# Mutating an antibody Fv against a Nocardiopsis RelE/ParE toxin

The target is a type II toxin-antitoxin system toxin of the RelE/ParE family, from Nocardiopsis: MYKVDFDDVAKEQLRELPEHLRPPLAALMDLLELQPWSGAPYNRARPDANIRVHSLGEESQCSVIYLIVDHLELVEILRIIWVD

The starting antibody Fv: VH: EVQLQESGPSLVKPSQTLSLTCSVTGDSVTSNAWSWIRKFPGNKLEYMGYIDRGGSTYYHPSLKSRISITRDTSKNQYYLQLNSVTTEDTATYYCASGLLNVWGAGTTVTVSS VL: DIVLTQSPATLSVTPGDSVSLSCRASQSIDFHLHWYQQKSHESPRLLIKYTDFLSSGIPSRFSGSGSGTDFTLSINSVETEDFGMYFCQQSDDKPYTFGGGTKLEIK

Here is the predicted structure of the unmutated complex.
């Protein structure tokens, strides 16, 4: 089971995250603890890379970019980016 | 905020054991992985090893016969032990978080008779 | 062991110049390349992780690029506080290794 942590940039973004996106983010964190490789590749030219993206929100308006560090069993959320 | 501080002797004699302590504040020693890195004279950096959240260790192959990394959850510290040192072990020793984003101030250890 | 070769060894510039520092790996490390700054009497500071992700608190004049074996740290408009040593480090394969460093100094 992976630990899910936030990069310091992502922590600042989390503080500003709209309330309606917080439950989906919490559900994503639970998913990432068990299935860290479930996201799409951040760079499609590198489909096997350990930087992944999940979309959140009913219209996929939020992107969560995260890093998988297998040897530390760690997921680090790098960026949380949304548009509304 | 996570902060790391190394402590230990500045001078060790050849063939002795070098023992260093890293004091961790702002995080639990069991909530992260923790590393030791050293910088030799001449600006060469060497990654020595880590202890993970579960207490399992990784060591650089050249050090594996003489290195030990341990932790003490009650003191919130982790440790480096390097046996049978030589003058080639003279370096500045750093503790750092597993992702190397937080570093201690470093402690210089000289191995000399 | 993966060898990281940094060039140039020393780079002398005037504040305001833009510079690029090179790190070359002896085998592909994909994008698992990190950059650190170390000023005199300080510990290393993580600048960029995984090729191009800027660490928290690092000015946007710093950027990274590359993939595979060839990586670049770019500093747009060098400031006086930027002078010091720069190291690359790979985390693709154990043992993790550092480059030999580039010294950025005032001309």

The site combines hydrophobic strand residues (I51, I65, L67, L78) with helical H71 and L72 and charged residues such as D7, R46 and E73. Antibody residues are labelled heavy or light and numbered sequentially along each chain; unlabelled contact partners belong to the target. All structures and binding effects here come from computation, and none has been measured.

Mutant 1. Heavy G54→R + light K94→R alter CDR-H2 and CDR-L3 of the starting Fv, which has no reliable pose from which to read contacts. The predicted effect is strongly positive, and this becomes the current lead. Heavy R54 forms a salt bridge with E73, while light R94 grazes H71. The charge pair may help anchor the antibody, though neither mutation is tested alone.

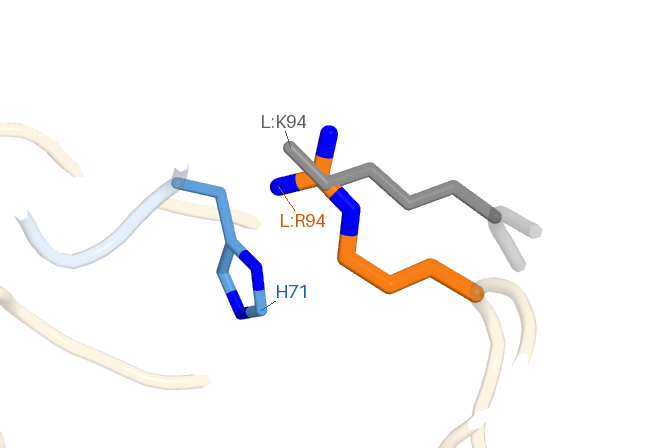
Light K94→R beside target H71, with the old side chain gray, the new one orange and target residues blue. Throughout, dashed lines are the polar contacts of just the one model drawn; the text follows the consensus of the predictions, so the two can differ.

Mutant 2. Heavy R53→Y replaces a CDR-H2 arginine that lies against K3 and hydrogen-bonds to the E73 backbone. This is predicted to weaken binding greatly. The complex no longer has a dependable pose, perhaps because a rigid ring cannot reproduce arginine's flexible reach toward that backbone.

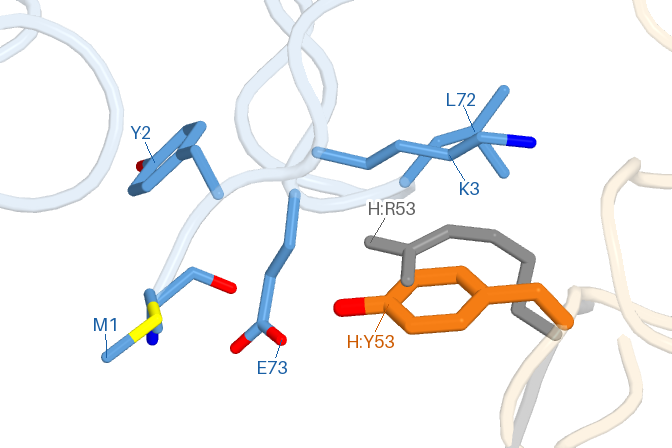
Heavy R53→Y laid onto the earlier design's pose, near target K3, L72 and E73.

Mutant 3. Light F53→Y + light S56→D both fall in CDR-L2. The phenylalanine nestles among Y42, I51, L78 and R79, and the serine touches D8 and hydrogen-bonds to E12. Predicted binding drops sharply. The tyrosine keeps only I51 and L78, the aspartate sits near the like charges of D7 and D8, and light F31 loses I51 and L67. Poorer packing and repulsion could both contribute.

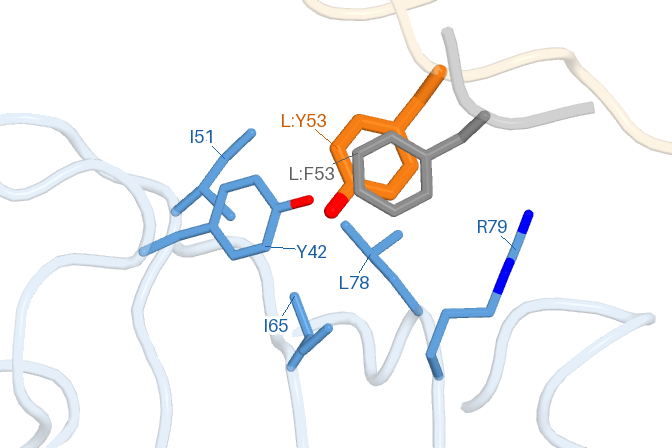
Light F53→Y among target Y42, I51, I65, L78 and R79.

Mutant 4. Heavy Y50→N + light F31→Y change two aromatics, the first resting on H71 and L72, the second on R46, I51 and L67. The predicted effect is strongly negative. The asparagine only brushes L72, and the new tyrosine hydrogen-bonds to target N50 but leaves L67. The added polar contacts apparently fail to repay the lost packing.

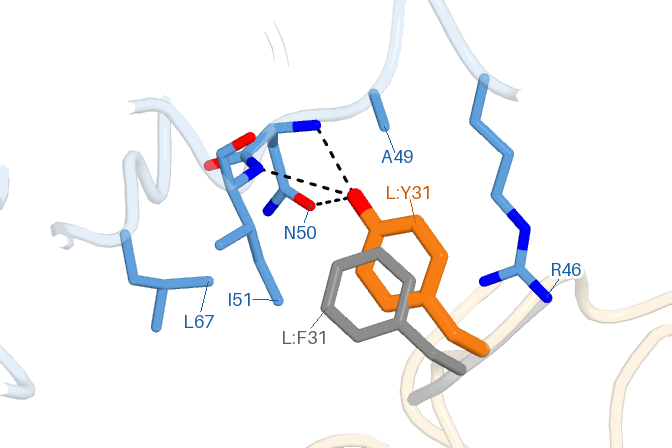
Light F31→Y with target R46, A49, N50, I51 and L67.

Mutant 5. Heavy R54→P + light L54→R replace the salt-bridge partner of E73 and a leucine whose backbone hydrogen-bonds to R79. The pair is predicted to weaken binding substantially. The backbone bond survives, but the proline scarcely reaches E73. Losing the salt bridge is a likely cost, although proline's rigidity or a new positive charge near R79 may also matter.

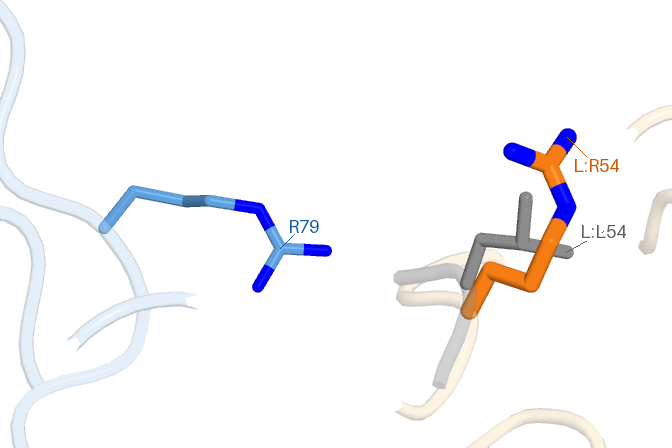
Light L54→R beside target R79.

Mutant 6. Light S55→L enlarges a CDR-L2 residue that just skims V9. The model predicts much weaker binding. The leucine finds no lasting target contact, so its bulk may instead disturb a loop whose neighbouring residues engage the target.

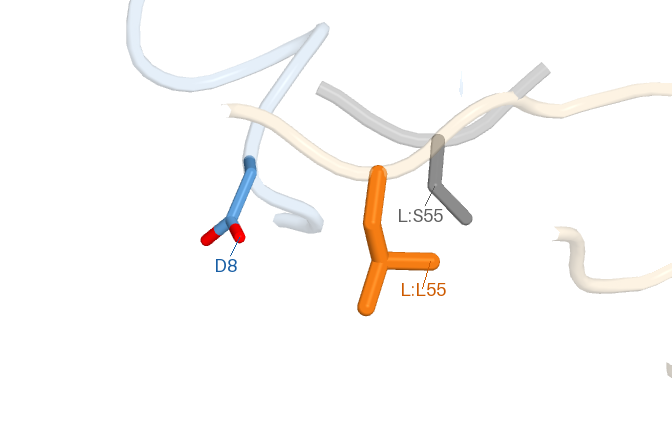
Light S55→L near target D8.

Mutant 7. Light Y50→T + light L54→D replace a ring lying on L67 and the leucine bonded through its backbone to R79. The predicted effect is negative. The backbone bond again persists, but the threonine touches I51 instead of L67, and light F31 slips off both. The smaller side chain may let the packing rearrange, though the aspartate's share is unknown.

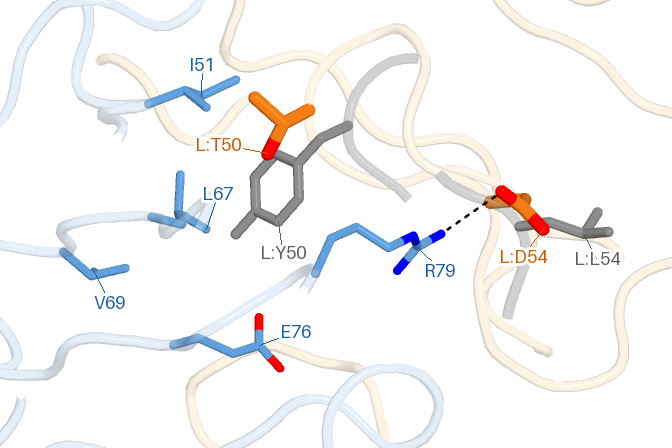
Light Y50→T + light L54→D with target I51, L67, V69, E76 and R79.

Mutant 8. Light Y50→F removes only the hydroxyl from the ring on L67. This is predicted to weaken binding greatly. The phenylalanine touches both I51 and L67, while light F31 loses L67 and light F53 loses I51. The hydroxyl may help position this aromatic cluster, even without a hydrogen bond seen to the target.

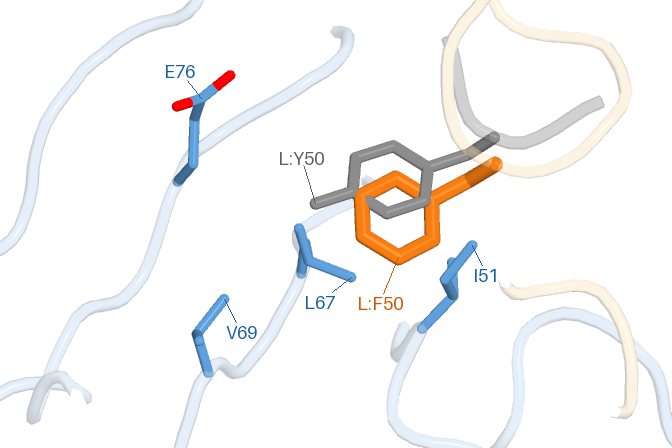
Light Y50→F near target I51, L67, V69 and E76.

Mutant 9. Heavy G98→A adds a methyl group at a CDR-H3 position with no consistent target contact. It is predicted to strengthen binding and joins the current lead. The alanine lightly touches L72, and heavy L99 moves from L74 to L72. The methyl may fill a small gap or stiffen the loop.

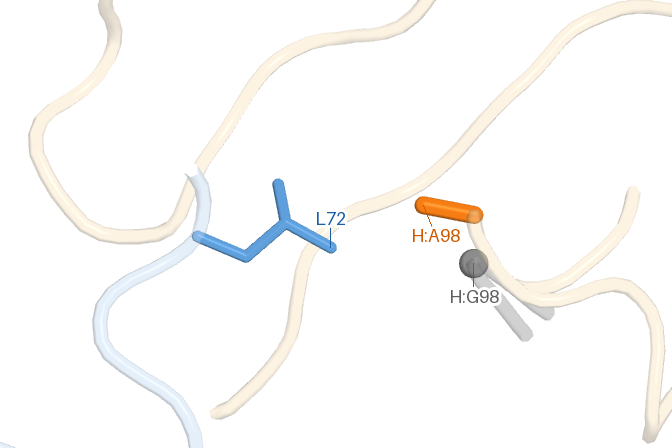
Heavy G98→A beside target L72.

Mutant 10. Light H32→Y + light Y96→W enlarge residues that hydrogen-bond to N50 and H71, respectively. The predicted effect is large and negative. The tyrosine packs against N50 and bonds to both its side chain and backbone, while the tryptophan rests on H71 without a hydrogen bond. These contacts do not readily explain so large a loss; crowding is one possibility.

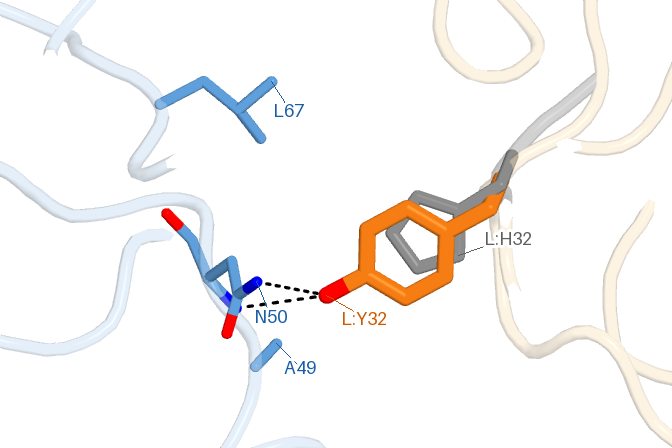
Light H32→Y with target A49, N50 and L67.

Mutant 11. Heavy Y50→W + light F53→D alter the ring on H71 and L72 and the ring now surrounded by Y42, I51, I65, L78 and R79. Binding is predicted to be far weaker, and no reliable pose emerges. Aspartate is a poor match for a mostly hydrophobic patch, and the tryptophan may be too large; either could be responsible.

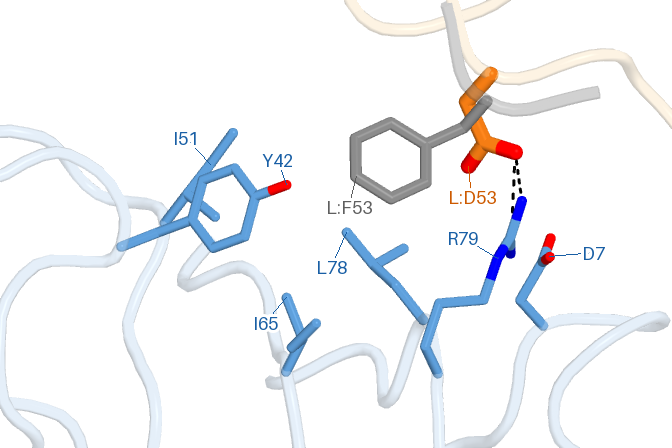
Light F53→D with target D7, Y42, I51, I65, L78 and R79.

Mutant 12. Heavy Y50→Q + light Y50→R exchange one tyrosine on H71 and L72 and another on L67 for flexible polar side chains. The predicted effect is strongly negative. The model cannot place the antibody with confidence, plausibly because both chains lose a flat packing surface at once.

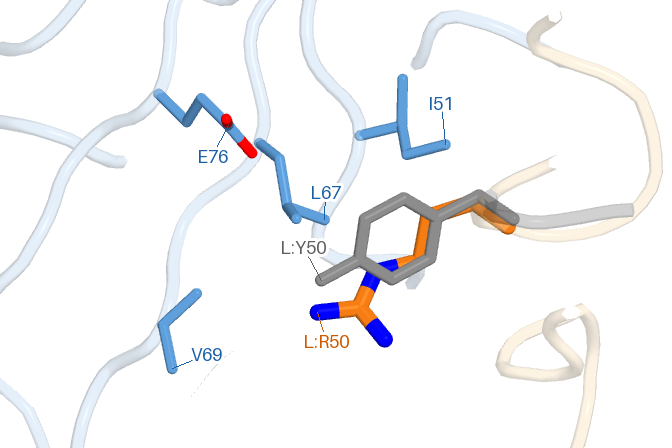
Light Y50→R near target I51, L67, V69 and E76.

Mutant 13. Light F53→Y, this time alone, adds a hydroxyl to the ring among Y42, I51, I65, L78 and R79. It is predicted to weaken binding severely. The tyrosine loses I65 and R79, light F31 shifts from I51 and L67 toward A49 and N50, and light D30 loses its salt bridge with R46. The pocket seems to have no room for the hydroxyl, which could also explain part of the loss in mutant 3.

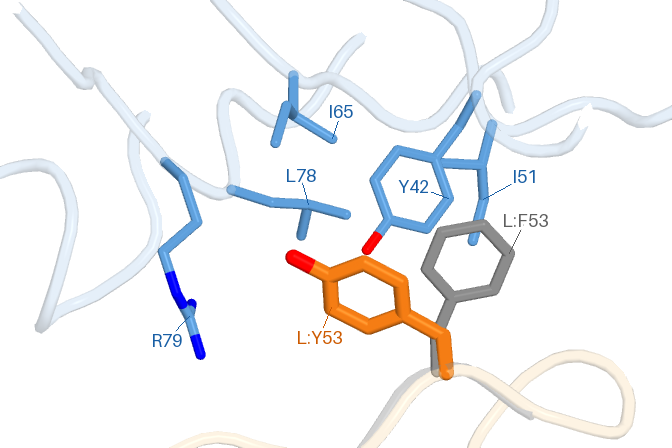
Light F53→Y, with the old binder laid onto the new pose, among target Y42, I51, I65, L78 and R79.

Mutant 14. Light S55→A + light P95→S change the serine skimming V9 and a CDR-L3 proline with no stable target contact. The predicted effect is positive, and both mutations enter the current lead. The alanine still only skims V9, and the new serine makes no steady contact. Heavy L99 returns from L72 to L74, and light Y96 loses its hydrogen bond to H71. The contacts leave the gain unexplained; a change in loop shape is possible.

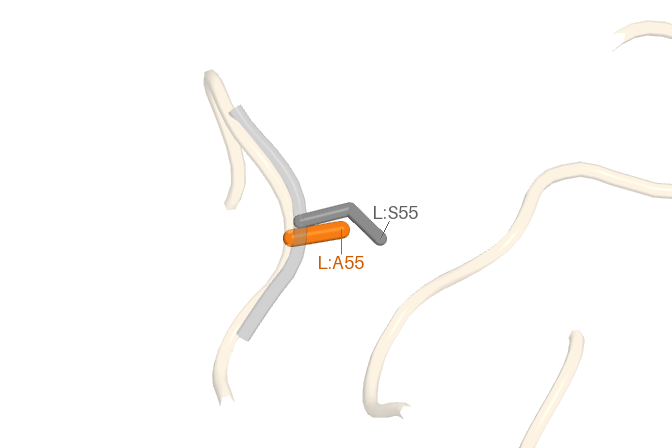
Light S55→A, with no target residue close enough to be drawn.

Mutant 15. Light Y50→F again strips the hydroxyl from the ring on L67, now in the updated lead. It is predicted to weaken binding, though less than before. The ring stays on L67, so the contacts offer no explanation, but tyrosine is preferred in both backgrounds.

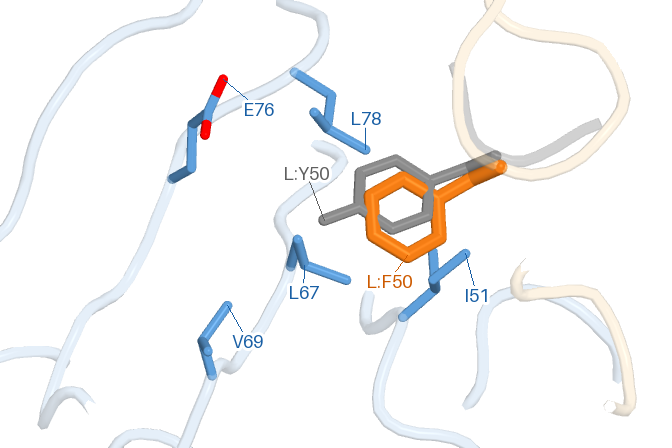
Light Y50→F near target I51, L67, V69, E76 and L78.

Mutant 16. Light D30→N + light Y50→S replace a CDR-L1 aspartate salt-bridged to R46 and the tyrosine on L67. Predicted binding falls steeply. The asparagine merely grazes D48. The serine touches I51 and hydrogen-bonds to target N50, while light F31 leaves I51 and L67. Both the missing charge and the missing ring probably contribute.

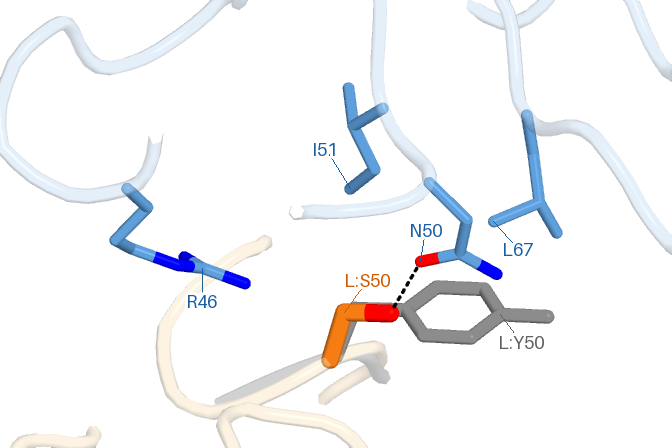
Light Y50→S, with the old binder laid onto the new pose, near target R46, N50, I51 and L67.

The best design overall is mutant 14, carrying heavy G54→R + heavy G98→A + light S55→A + light K94→R + light P95→S. It has a confidently modelled interface and is predicted to bind far better than the start.

Its sequence: VH: EVQLQESGPSLVKPSQTLSLTCSVTGDSVTSNAWSWIRKFPGNKLEYMGYIDRRGSTYYHPSLKSRISITRDTSKNQYYLQLNSVTTEDTATYYCASALLNVWGAGTTVTVSS VL: DIVLTQSPATLSVTPGDSVSLSCRASQSIDFHLHWYQQKSHESPRLLIKYTDFLASGIPSRFSGSGSGTDFTLSINSVETEDFGMYFCQQSDDRSYTFGGGTKLEIK

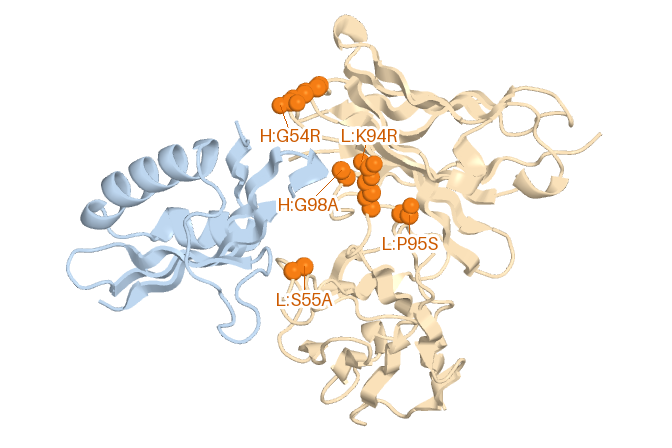
The final complex, with the target pale blue, the binder pale orange and side chains that differ from the start as orange spheres.

For this target, the predictions favor a precise aromatic cluster over the hydrophobic strands: light F53 among Y42, I51, I65, L78 and R79, light F31 on I51 and L67, and light Y50, hydroxyl included, on L67. On the helical side, heavy Y50 covers H71 and L72, with light R94 also on H71 and heavy L99 on L74.

Around this packing, they favor complementary charges: heavy R54 with E73, light D30 with R46, and light K49, never mutated here, with D7 and E76. Hydrogen bonds run from heavy R53 to the L72 and E73 backbone, light H32 to N50, light S56 to E12, and the light L54 backbone to R79. Alanine suits heavy 98, and light 55 appears to need a small side chain.

The predictions argue against tyrosine at light 53 or heavy 53, leucine at light 55, and replacing light Y50. Paired mutations also caution against an acid near D7 and D8, and against trading aromatic packing for extra hydrogen bonds.